Target, an ArsR/SmtB family transcription factor from Fructobacillus: MDKVTRAELVQLFKILASEKRLAILDKLSNRAYTVNELGEELQIEQSVLSHQLRRLRDEQVVQIEKTGRQVHYMLKDEHLSDLLDSAMDHGKHVTRQPI

Starting antibody Fv: VH: DVQLQESGPSLVKPSQTLSLTCSVTGDSVNSVYWSWIRKFPGNRLEYMGYVWQDGSTAYNPSLKSRISITRDTSKNQYYLDLNSVTTEDTATYYCANSIMEYWGQGTLVTVSA VL: DIVLTQSPATLSVTPGNSVSLSCRASQSVNVFLHWYQQKSHESPRLLIKYAKFRASGIPSRFRGRGRGTRFRLSINSVETEDFGMYFCQQFYDDHYTFGGGTKLEIK

A model of the two together, with the target as the first chain:
Amino acid sequence: MDKVTRAELVQLFKILASEKRLAILDKLSNRAYTVNELGEELQIEQSVLSHQLRRLRDEQVVQIEKTGRQVHYMLKDEHLSDLLDSAMDHGKHVTRQPI
Amino acid sequence: DVQLQESGPSLVKPSQTLSLTCSVTGDSVNSVYWSWIRKFPGNRLEYMGYVWQDGSTAYNPSLKSRISITRDTSKNQYYLDLNSVTTEDTATYYCANSIMEYWGQGTLVTVSA
Amino acid sequence: DIVLTQSPATLSVTPGNSVSLSCRASQSVNVFLHWYQQKSHESPRLLIKYAKFRASGIPSRFRGRGRGTRFRLSINSVETEDFGMYFCQQFYDDHYTFGGGTKLEIK
């Protein structure tokens, strides 16, 4: 693994190291969401949620798509979706099957 | 869960205004706008437009000169007015919530002389 | 207008067999496409949201896929209750449009 790739991976994992951001990304791994939908489902106050989404977008983890008057958030690409799914599966395995 | 029901006349004469009411009951925490849709004979669906909870609207461009969608939030009712109807406006009319997860039963409106 | 073209117009199938319905958009709608079922004398029923996400209460035999301009709805092991009309609908902009529909009927 070259130095550029390693540095980018370190940055990615730093962005992912947040309970709120992981909760948001868990939802987005399933489908695109509006801010209102995320706020309702995650019970996160809108201004806090908007801040977290801004950080995720600035770091290229999520993207936006304007759909008429609504704005949807979604994962930047399918590789991120696969990574998050694998990470979540691993987390469940470790906590449920300690060996 | 939401329940929607359309009401209004089943017969309208050409050149008149078609007026329908959508009555909404139940829990709708995720509904932020309300839509009108119609189904023509031959199974063609047409989206007519919506009214947002703040009262703003968006209309199908082909209907924009004839359509008005309004609301009365105190009654939880949403209204469709379609002016200057012709026989081509004969259809089953539906109201629906935001993502069209909940639809009314539909009301057939026939336009004939 | 974003035009949605559904094919075939009619699909005859024996219960237990599997089918695939096509919806093609005249321009990219990303994943902003829904699928609906309408049985005779019933209101439309939301099946699939955002191209692939099953709506609440929809059996797993219904699967959506696609992105951009090409979408498919698959029904594995068709049951007698599945016969009726199927429509795709885009919500990429505020001018929502529906496809012309596919009629699923018993062979």

The site spanned helical residues (Ser29, Asn30, Glu37, Glu40), strand residues (Glu65, Lys66, Thr67, Gln70, His72, Met74) and loop residues (Arg31, Ala32, Gly68, Arg69). Antibody residues carry H: for the heavy chain or L: for the light, numbered sequentially along each chain; unprefixed residues belong to the target. All structures and binding effects here were computed, and none was measured.

The first design made the mutation L:Phe53→Thr in CDR-L2, where the ring lay against Arg31. This was likely an improvement. Threonine still packed on Arg31, suggesting that the contact did not need a large aromatic group. The design became the running best.

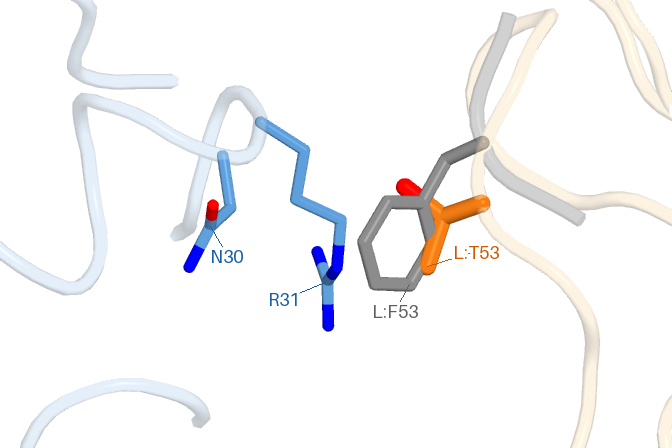
L:Phe53→Thr beside Asn30 and Arg31, with the old side chain gray, the new one orange and target residues blue. The close-ups each come from a single predicted structure, whose polar contacts are dashed; the text goes by what most predictions agree on, which may be fewer bonds.

Next came H:Asn30→Phe in CDR-H1, where asparagine only grazed Glu40. The interface was predicted to bind about as well as before. Phenylalanine did pack on Glu40, but a nonpolar ring may gain little beside a carboxylate. The running best was unchanged.

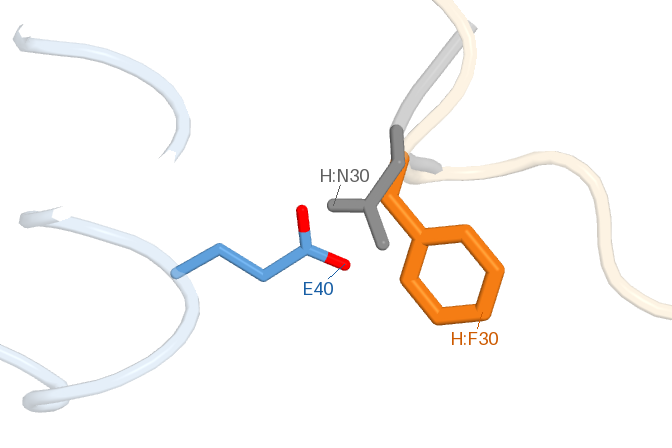
H:Asn30→Phe beside Glu40.

L:Tyr50→Met replaced a CDR-L2 residue that packed on Arg31, Ala32 and His72 and hydrogen-bonded to that histidine. Predicted affinity went down sharply, and the mutation was dropped. No reliable binding pose emerged. Methionine has neither the flat ring nor the hydroxyl, and either loss could have mattered.

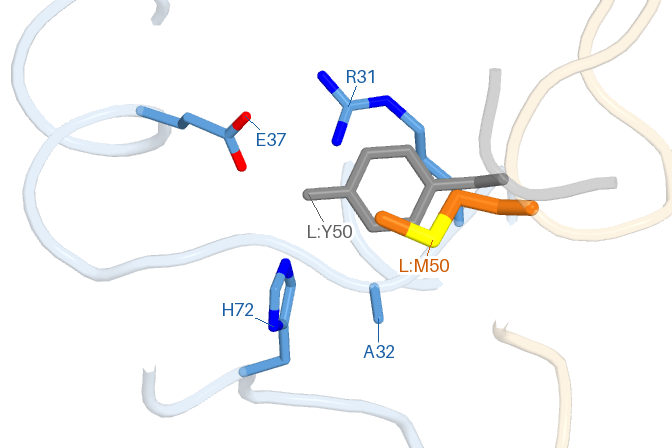
L:Tyr50→Met with Arg31, Ala32, Glu37 and His72.

The next design paired L:Tyr50→Ile, at the same contact with Arg31, Ala32 and His72, with L:Lys52→Ala, whose lysine just brushed Asn30. It was thought to leave the binder far less able to bind, and was set aside. Its placement on the target was uncertain. Losing tyrosine was the likelier cause, although the lysine's share could not be separated.

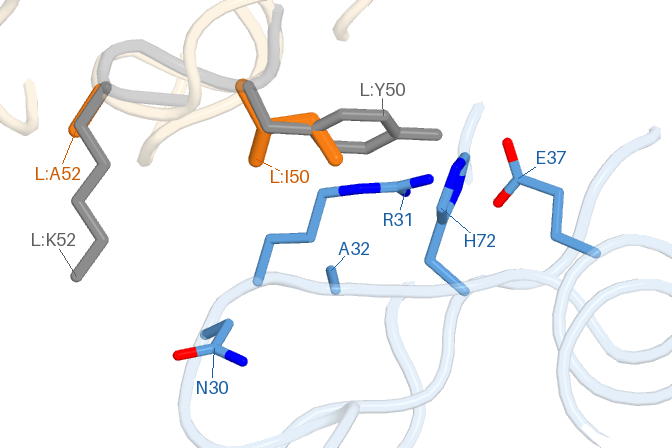
L:Tyr50→Ile and L:Lys52→Ala, laid onto the earlier pose, with Asn30, Arg31, Ala32, Glu37 and His72.

L:Tyr50→Leu changed that tyrosine alone. Set against the running best, its computed binding was far inferior, again without a dependable pose, and it was discarded. Hydrophobic bulk evidently could not replace a side chain that offered both a flat surface and a hydrogen bond to His72.

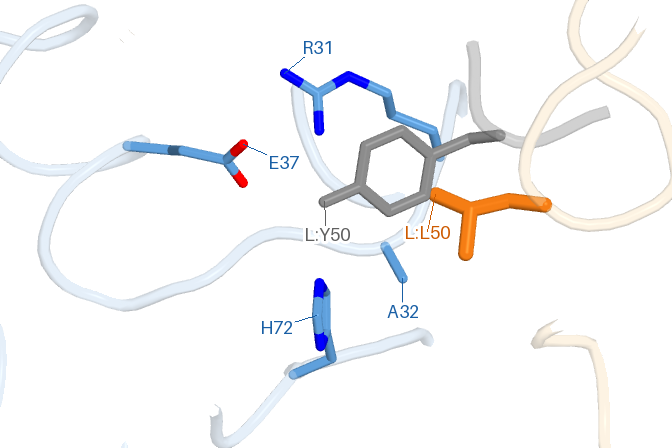
L:Tyr50→Leu with Arg31, Ala32, Glu37 and His72.

H:Asn30→Thr, at the faint Glu40 contact, was combined with H:Ser56→Tyr in CDR-H2, where serine hydrogen-bonded to Arg69. The pair was likely beneficial for binding and became the running best. H:Thr30 packed on Glu37 and Glu40, and H:Tyr56 on Arg69. Meanwhile H:Tyr50 lost its packing on Arg69, and L:Asp94 its hydrogen bond to that residue's backbone. Aromatic rings suit arginine's flat, charged end, which may have offset those losses, but neither mutation was tested alone.

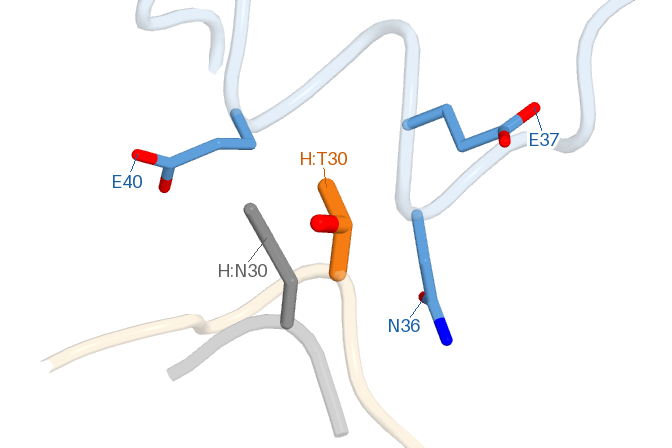
H:Asn30→Thr with Asn36, Glu37 and Glu40.

The following design combined L:Phe32→Met, L:Lys49→Asp and L:Tyr92→Leu. The CDR-L1 phenylalanine rested on Glu65, Thr67 and His72, the framework lysine sat near the like-charged Arg31, and the CDR-L3 tyrosine packed on and hydrogen-bonded to Glu65. The combination was likely a major setback and was not kept. Methionine retained the ring's partners, aspartate hardly reached Arg31, and leucine packed on Glu65 without a hydrogen bond. Relieving the apparent repulsion did not rescue the design, perhaps because flexible methionine fitted less snugly than the ring.

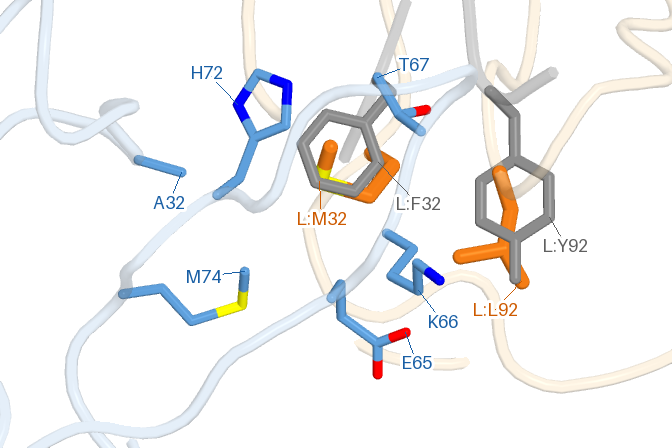
L:Phe32→Met and L:Tyr92→Leu with Ala32, Glu65, Lys66, Thr67, His72 and Met74.

L:Phe32→Ile altered the same contact with Glu65, Thr67 and His72, alongside L:Thr53→Glu. In the running best, that threonine packed on Arg31 and hydrogen-bonded to the Asn30 backbone. The interface was predicted to bind much worse, so both mutations were dropped. No convincing pose was found. Branched isoleucine may have covered the strand surface poorly, though the glutamate could also have been responsible.

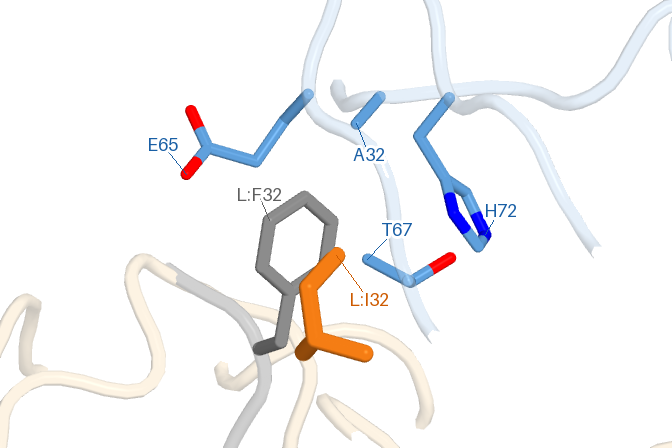
L:Phe32→Ile with Ala32, Glu65, Thr67 and His72.

Under L:Asn30→Ser, which replaced a CDR-L1 hydrogen-bond partner of Glu65, predicted affinity went down. Serine also bonded to Glu65, so the contacts did not explain the decline. Asparagine stayed.

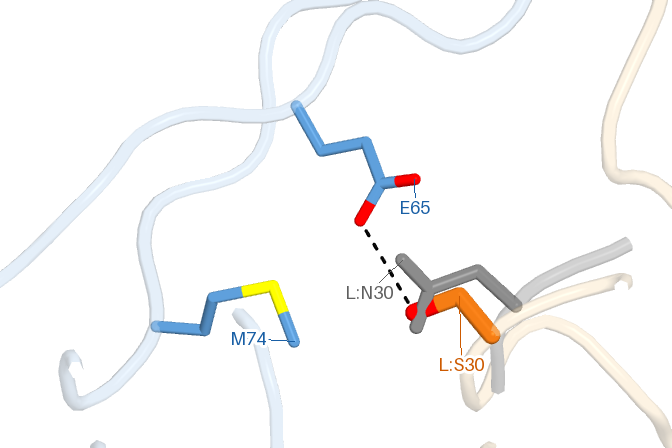
L:Asn30→Ser with Glu65 and Met74.

The next design carried L:Thr53→Ala, L:Ala55→Ser and L:Tyr92→Ile. Threonine had engaged Arg31 and the Asn30 backbone, alanine had no steady target contact, and tyrosine had packed on and bonded to Glu65. The variant was thought to be better able to bind, and became the running best. L:Ala53 still packed on Arg31, L:Ser55 made no lasting contact, and L:Ile92 lightly touched the stretch from Glu65 to Gly68. The contacts gave no clear reason for the gain, but the lost hydrogen bonds were evidently dispensable in this combination.

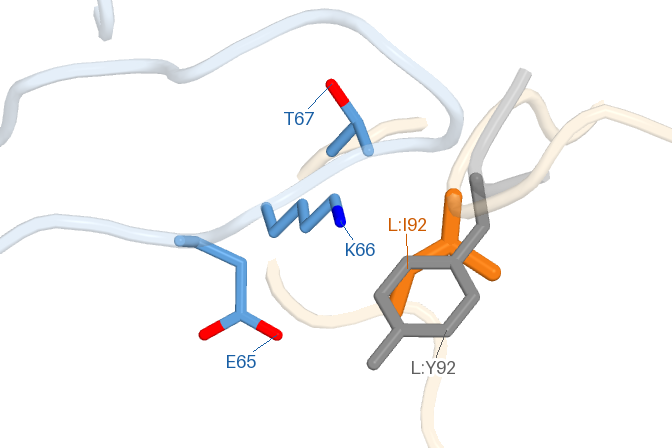
L:Tyr92→Ile with Glu65, Lys66 and Thr67.

L:Phe32→Lys, at the ring covering Glu65, Thr67 and His72, came with L:Asp94→Ser, whose aspartate now only skimmed Gly68 and Arg69. Against the running best, computed binding was far inferior, and the design was discarded. It had no trustworthy pose. Lysine might in principle pair with Glu65, but the result suggested that ring packing mattered more, with the serine's role unresolved.

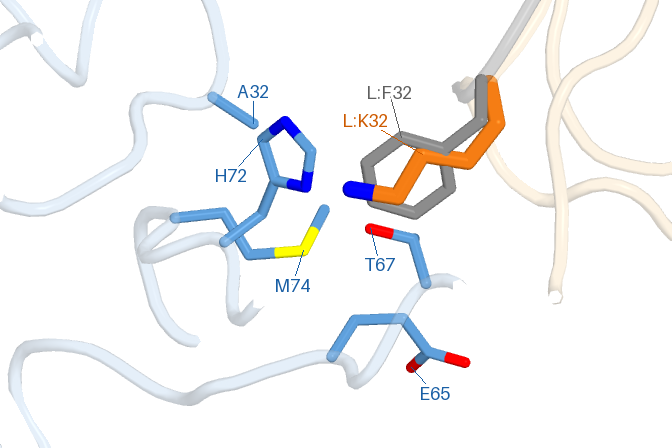
L:Phe32→Lys, laid onto the earlier pose, with Ala32, Glu65, Thr67, His72 and Met74.

H:Asp54→Thr changed the CDR-H2 residue that formed a salt bridge with Arg69. This was likely detrimental to binding, and aspartate was retained. Threonine made no stable contact with the target, presumably because a neutral side chain could not replace the charge pairing.

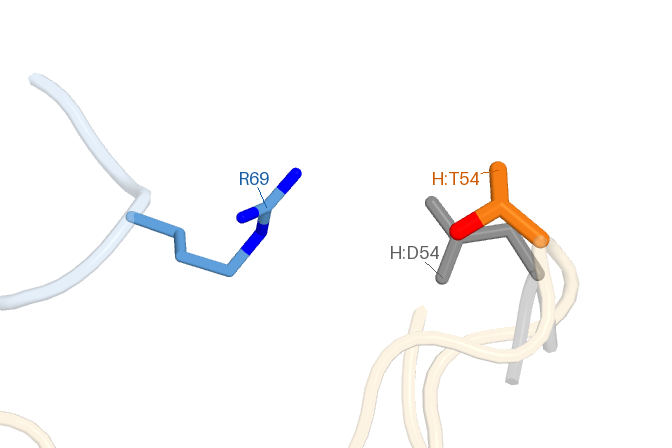
H:Asp54→Thr beside Arg69.

L:Phe32→His was then joined by L:Phe91→His and L:Ile92→Asn. L:Phe32 packed on Glu65, Thr67 and His72, L:Phe91 grazed Thr67 and His72, and L:Ile92 brushed Glu65 through Gly68. The set was likely a large setback and was not adopted. The model could not place this binder with confidence. Making these neighboring side chains polar may have dismantled a hydrophobic patch, so histidine at L:32 could not be judged alone.

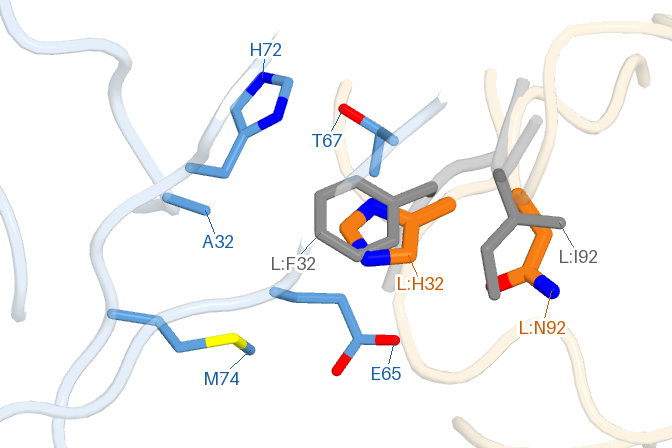
L:Phe32→His and L:Ile92→Asn, laid onto the earlier pose, with Ala32, Glu65, Thr67, His72 and Met74.

Another design combined H:Asp54→Asn, L:Tyr50→Met and L:Lys52→Glu. Aspartate held the Arg69 salt bridge, tyrosine engaged Arg31, Ala32 and His72, and lysine now packed on Asn30 and hydrogen-bonded to the Ser29 backbone. The interface was predicted to bind far worse, and the running best stood. No credible pose emerged. L:Tyr50→Met had caused a similar drop alone, so little could be inferred about the charge changes.

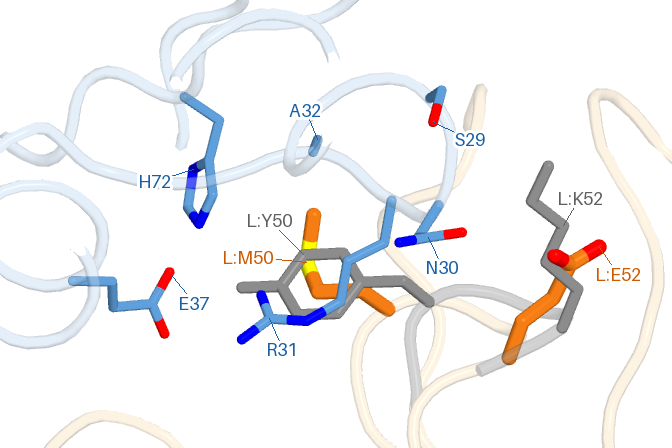
L:Tyr50→Met and L:Lys52→Glu with Ser29, Asn30, Arg31, Ala32, Glu37 and His72.

H:Tyr56→Ser and L:Ile92→Tyr restored starting residues, replacing the ring on Arg69 and the light contact along Glu65 to Gly68. Predicted affinity went down, and neither reversal was kept. Serine again hydrogen-bonded to Arg69, and tyrosine packed on and bonded to Glu65. L:Asp94 gained packing on Gly68, while H:Thr30 lost its packing on Glu40. The restored hydrogen bonds apparently did not repay what was lost, possibly because polar groups must shed water to form them.

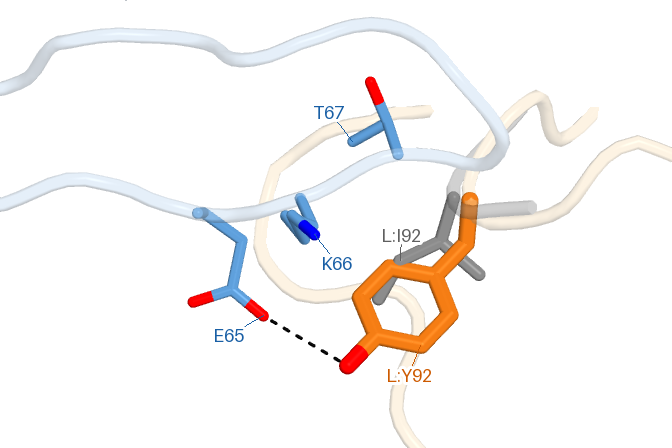
L:Ile92→Tyr with Glu65, Lys66 and Thr67.

L:Asn30→Gly removed a side chain that by now only grazed Glu65 and Met74. The binder was thought to be less able to bind, so asparagine remained. Glycine had no steady contact, although L:Phe32 gained packing on Met74. Since serine had also fared worse, asparagine may have helped shape the loop or fill the edge of the interface.

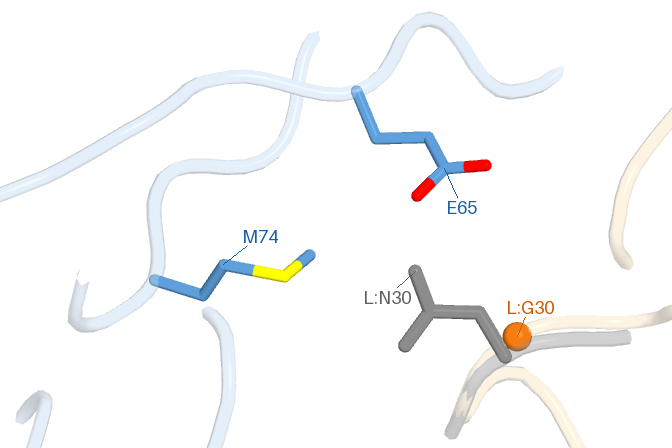
L:Asn30→Gly with Glu65 and Met74.

H:Ile99→Asn in CDR-H3 was paired with L:Asp93→Ser in CDR-L3. Isoleucine barely reached Glu37, and aspartate skimmed Thr67 and Gly68. Compared with the running best, computed binding was superior, and this design took its place. H:Asn99 hydrogen-bonded to Glu37, while L:Ser93 just touched Gly68. An amide donor suits a carboxylate better than a hydrocarbon does, a plausible source of the gain, though serine may have contributed.

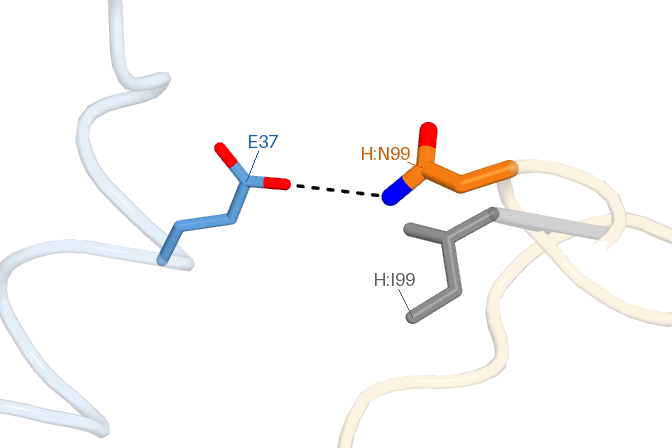
H:Ile99→Asn beside Glu37.

L:Asn30→Asp and L:Ile92→Leu altered the light contacts with Glu65 and Met74, and with Glu65 through Gly68, respectively. The pair was likely detrimental to binding and was not kept. L:Leu92 formed a backbone-to-backbone hydrogen bond with Gly68, but L:Asp30 put a negative charge near Glu65. That repulsion may have added to the cost of losing asparagine.

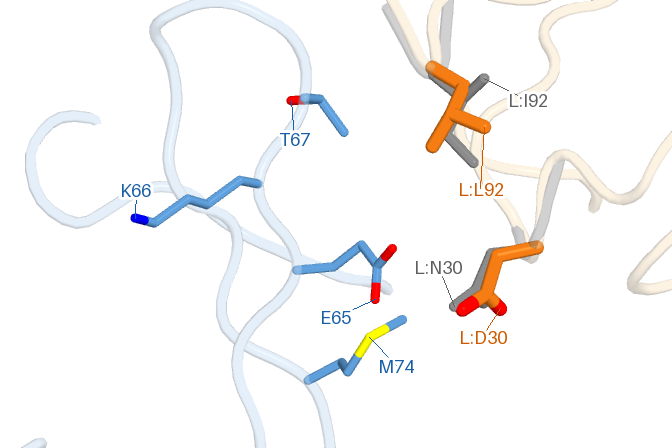
L:Ile92→Leu and L:Asn30→Asp with Glu65, Lys66, Thr67 and Met74.

The best design overall carried H:Asn30→Thr, H:Ser56→Tyr, H:Ile99→Asn, L:Phe53→Ala, L:Ala55→Ser, L:Tyr92→Ile and L:Asp93→Ser. It was predicted to bind far better than the starting antibody, with a confidently modelled interface.

Final sequence: VH: DVQLQESGPSLVKPSQTLSLTCSVTGDSVTSVYWSWIRKFPGNRLEYMGYVWQDGYTAYNPSLKSRISITRDTSKNQYYLDLNSVTTEDTATYYCANSNMEYWGQGTLVTVSA VL: DIVLTQSPATLSVTPGNSVSLSCRASQSVNVFLHWYQQKSHESPRLLIKYAKARSSGIPSRFRGRGRGTRFRLSINSVETEDFGMYFCQQFISDHYTFGGGTKLEIK

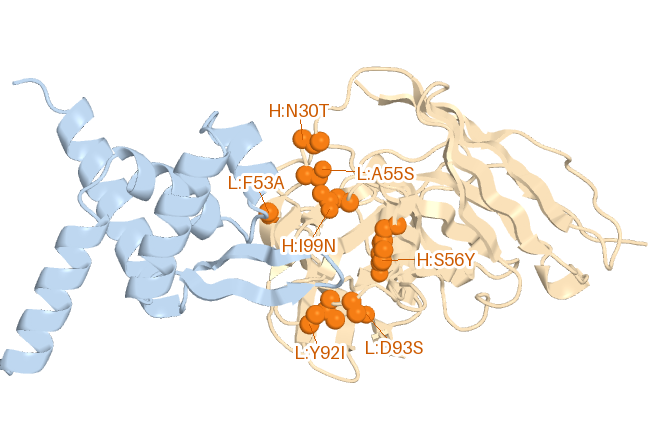
The whole final complex, with the target pale blue, the binder pale orange and side chains that differ from the start as orange spheres.

For this target, the predictions favored an aromatic core on the light chain: L:Tyr50 against Arg31, Ala32 and His72, with its hydrogen bond, and L:Phe32 across Glu65, Thr67 and His72. Every design that replaced either fared far worse, although L:Phe32 was never changed alone. Around that core, L:Val31 packed on Met74 and L:Lys52 engaged Ser29 and Asn30. The models preferred a small residue at L:53 beside Arg31 and asparagine at L:30, and the best combination had isoleucine at L:92.

On the heavy chain, they favored meeting Arg69 with a carboxylate at H:54 and aromatic packing from H:Trp52 and H:Tyr56. The acidic helix was met by a neutral hydrogen-bond donor, H:Asn99, at Glu37, and by compact H:Val29 and H:Thr30 at Glu40. Support for the new heavy-chain residues came only from paired mutations. The predictions argued against trading the core rings for aliphatic or polar side chains, removing the Arg69 salt bridge, placing an acid beside Glu65, or assuming that an extra hydrogen bond must strengthen binding.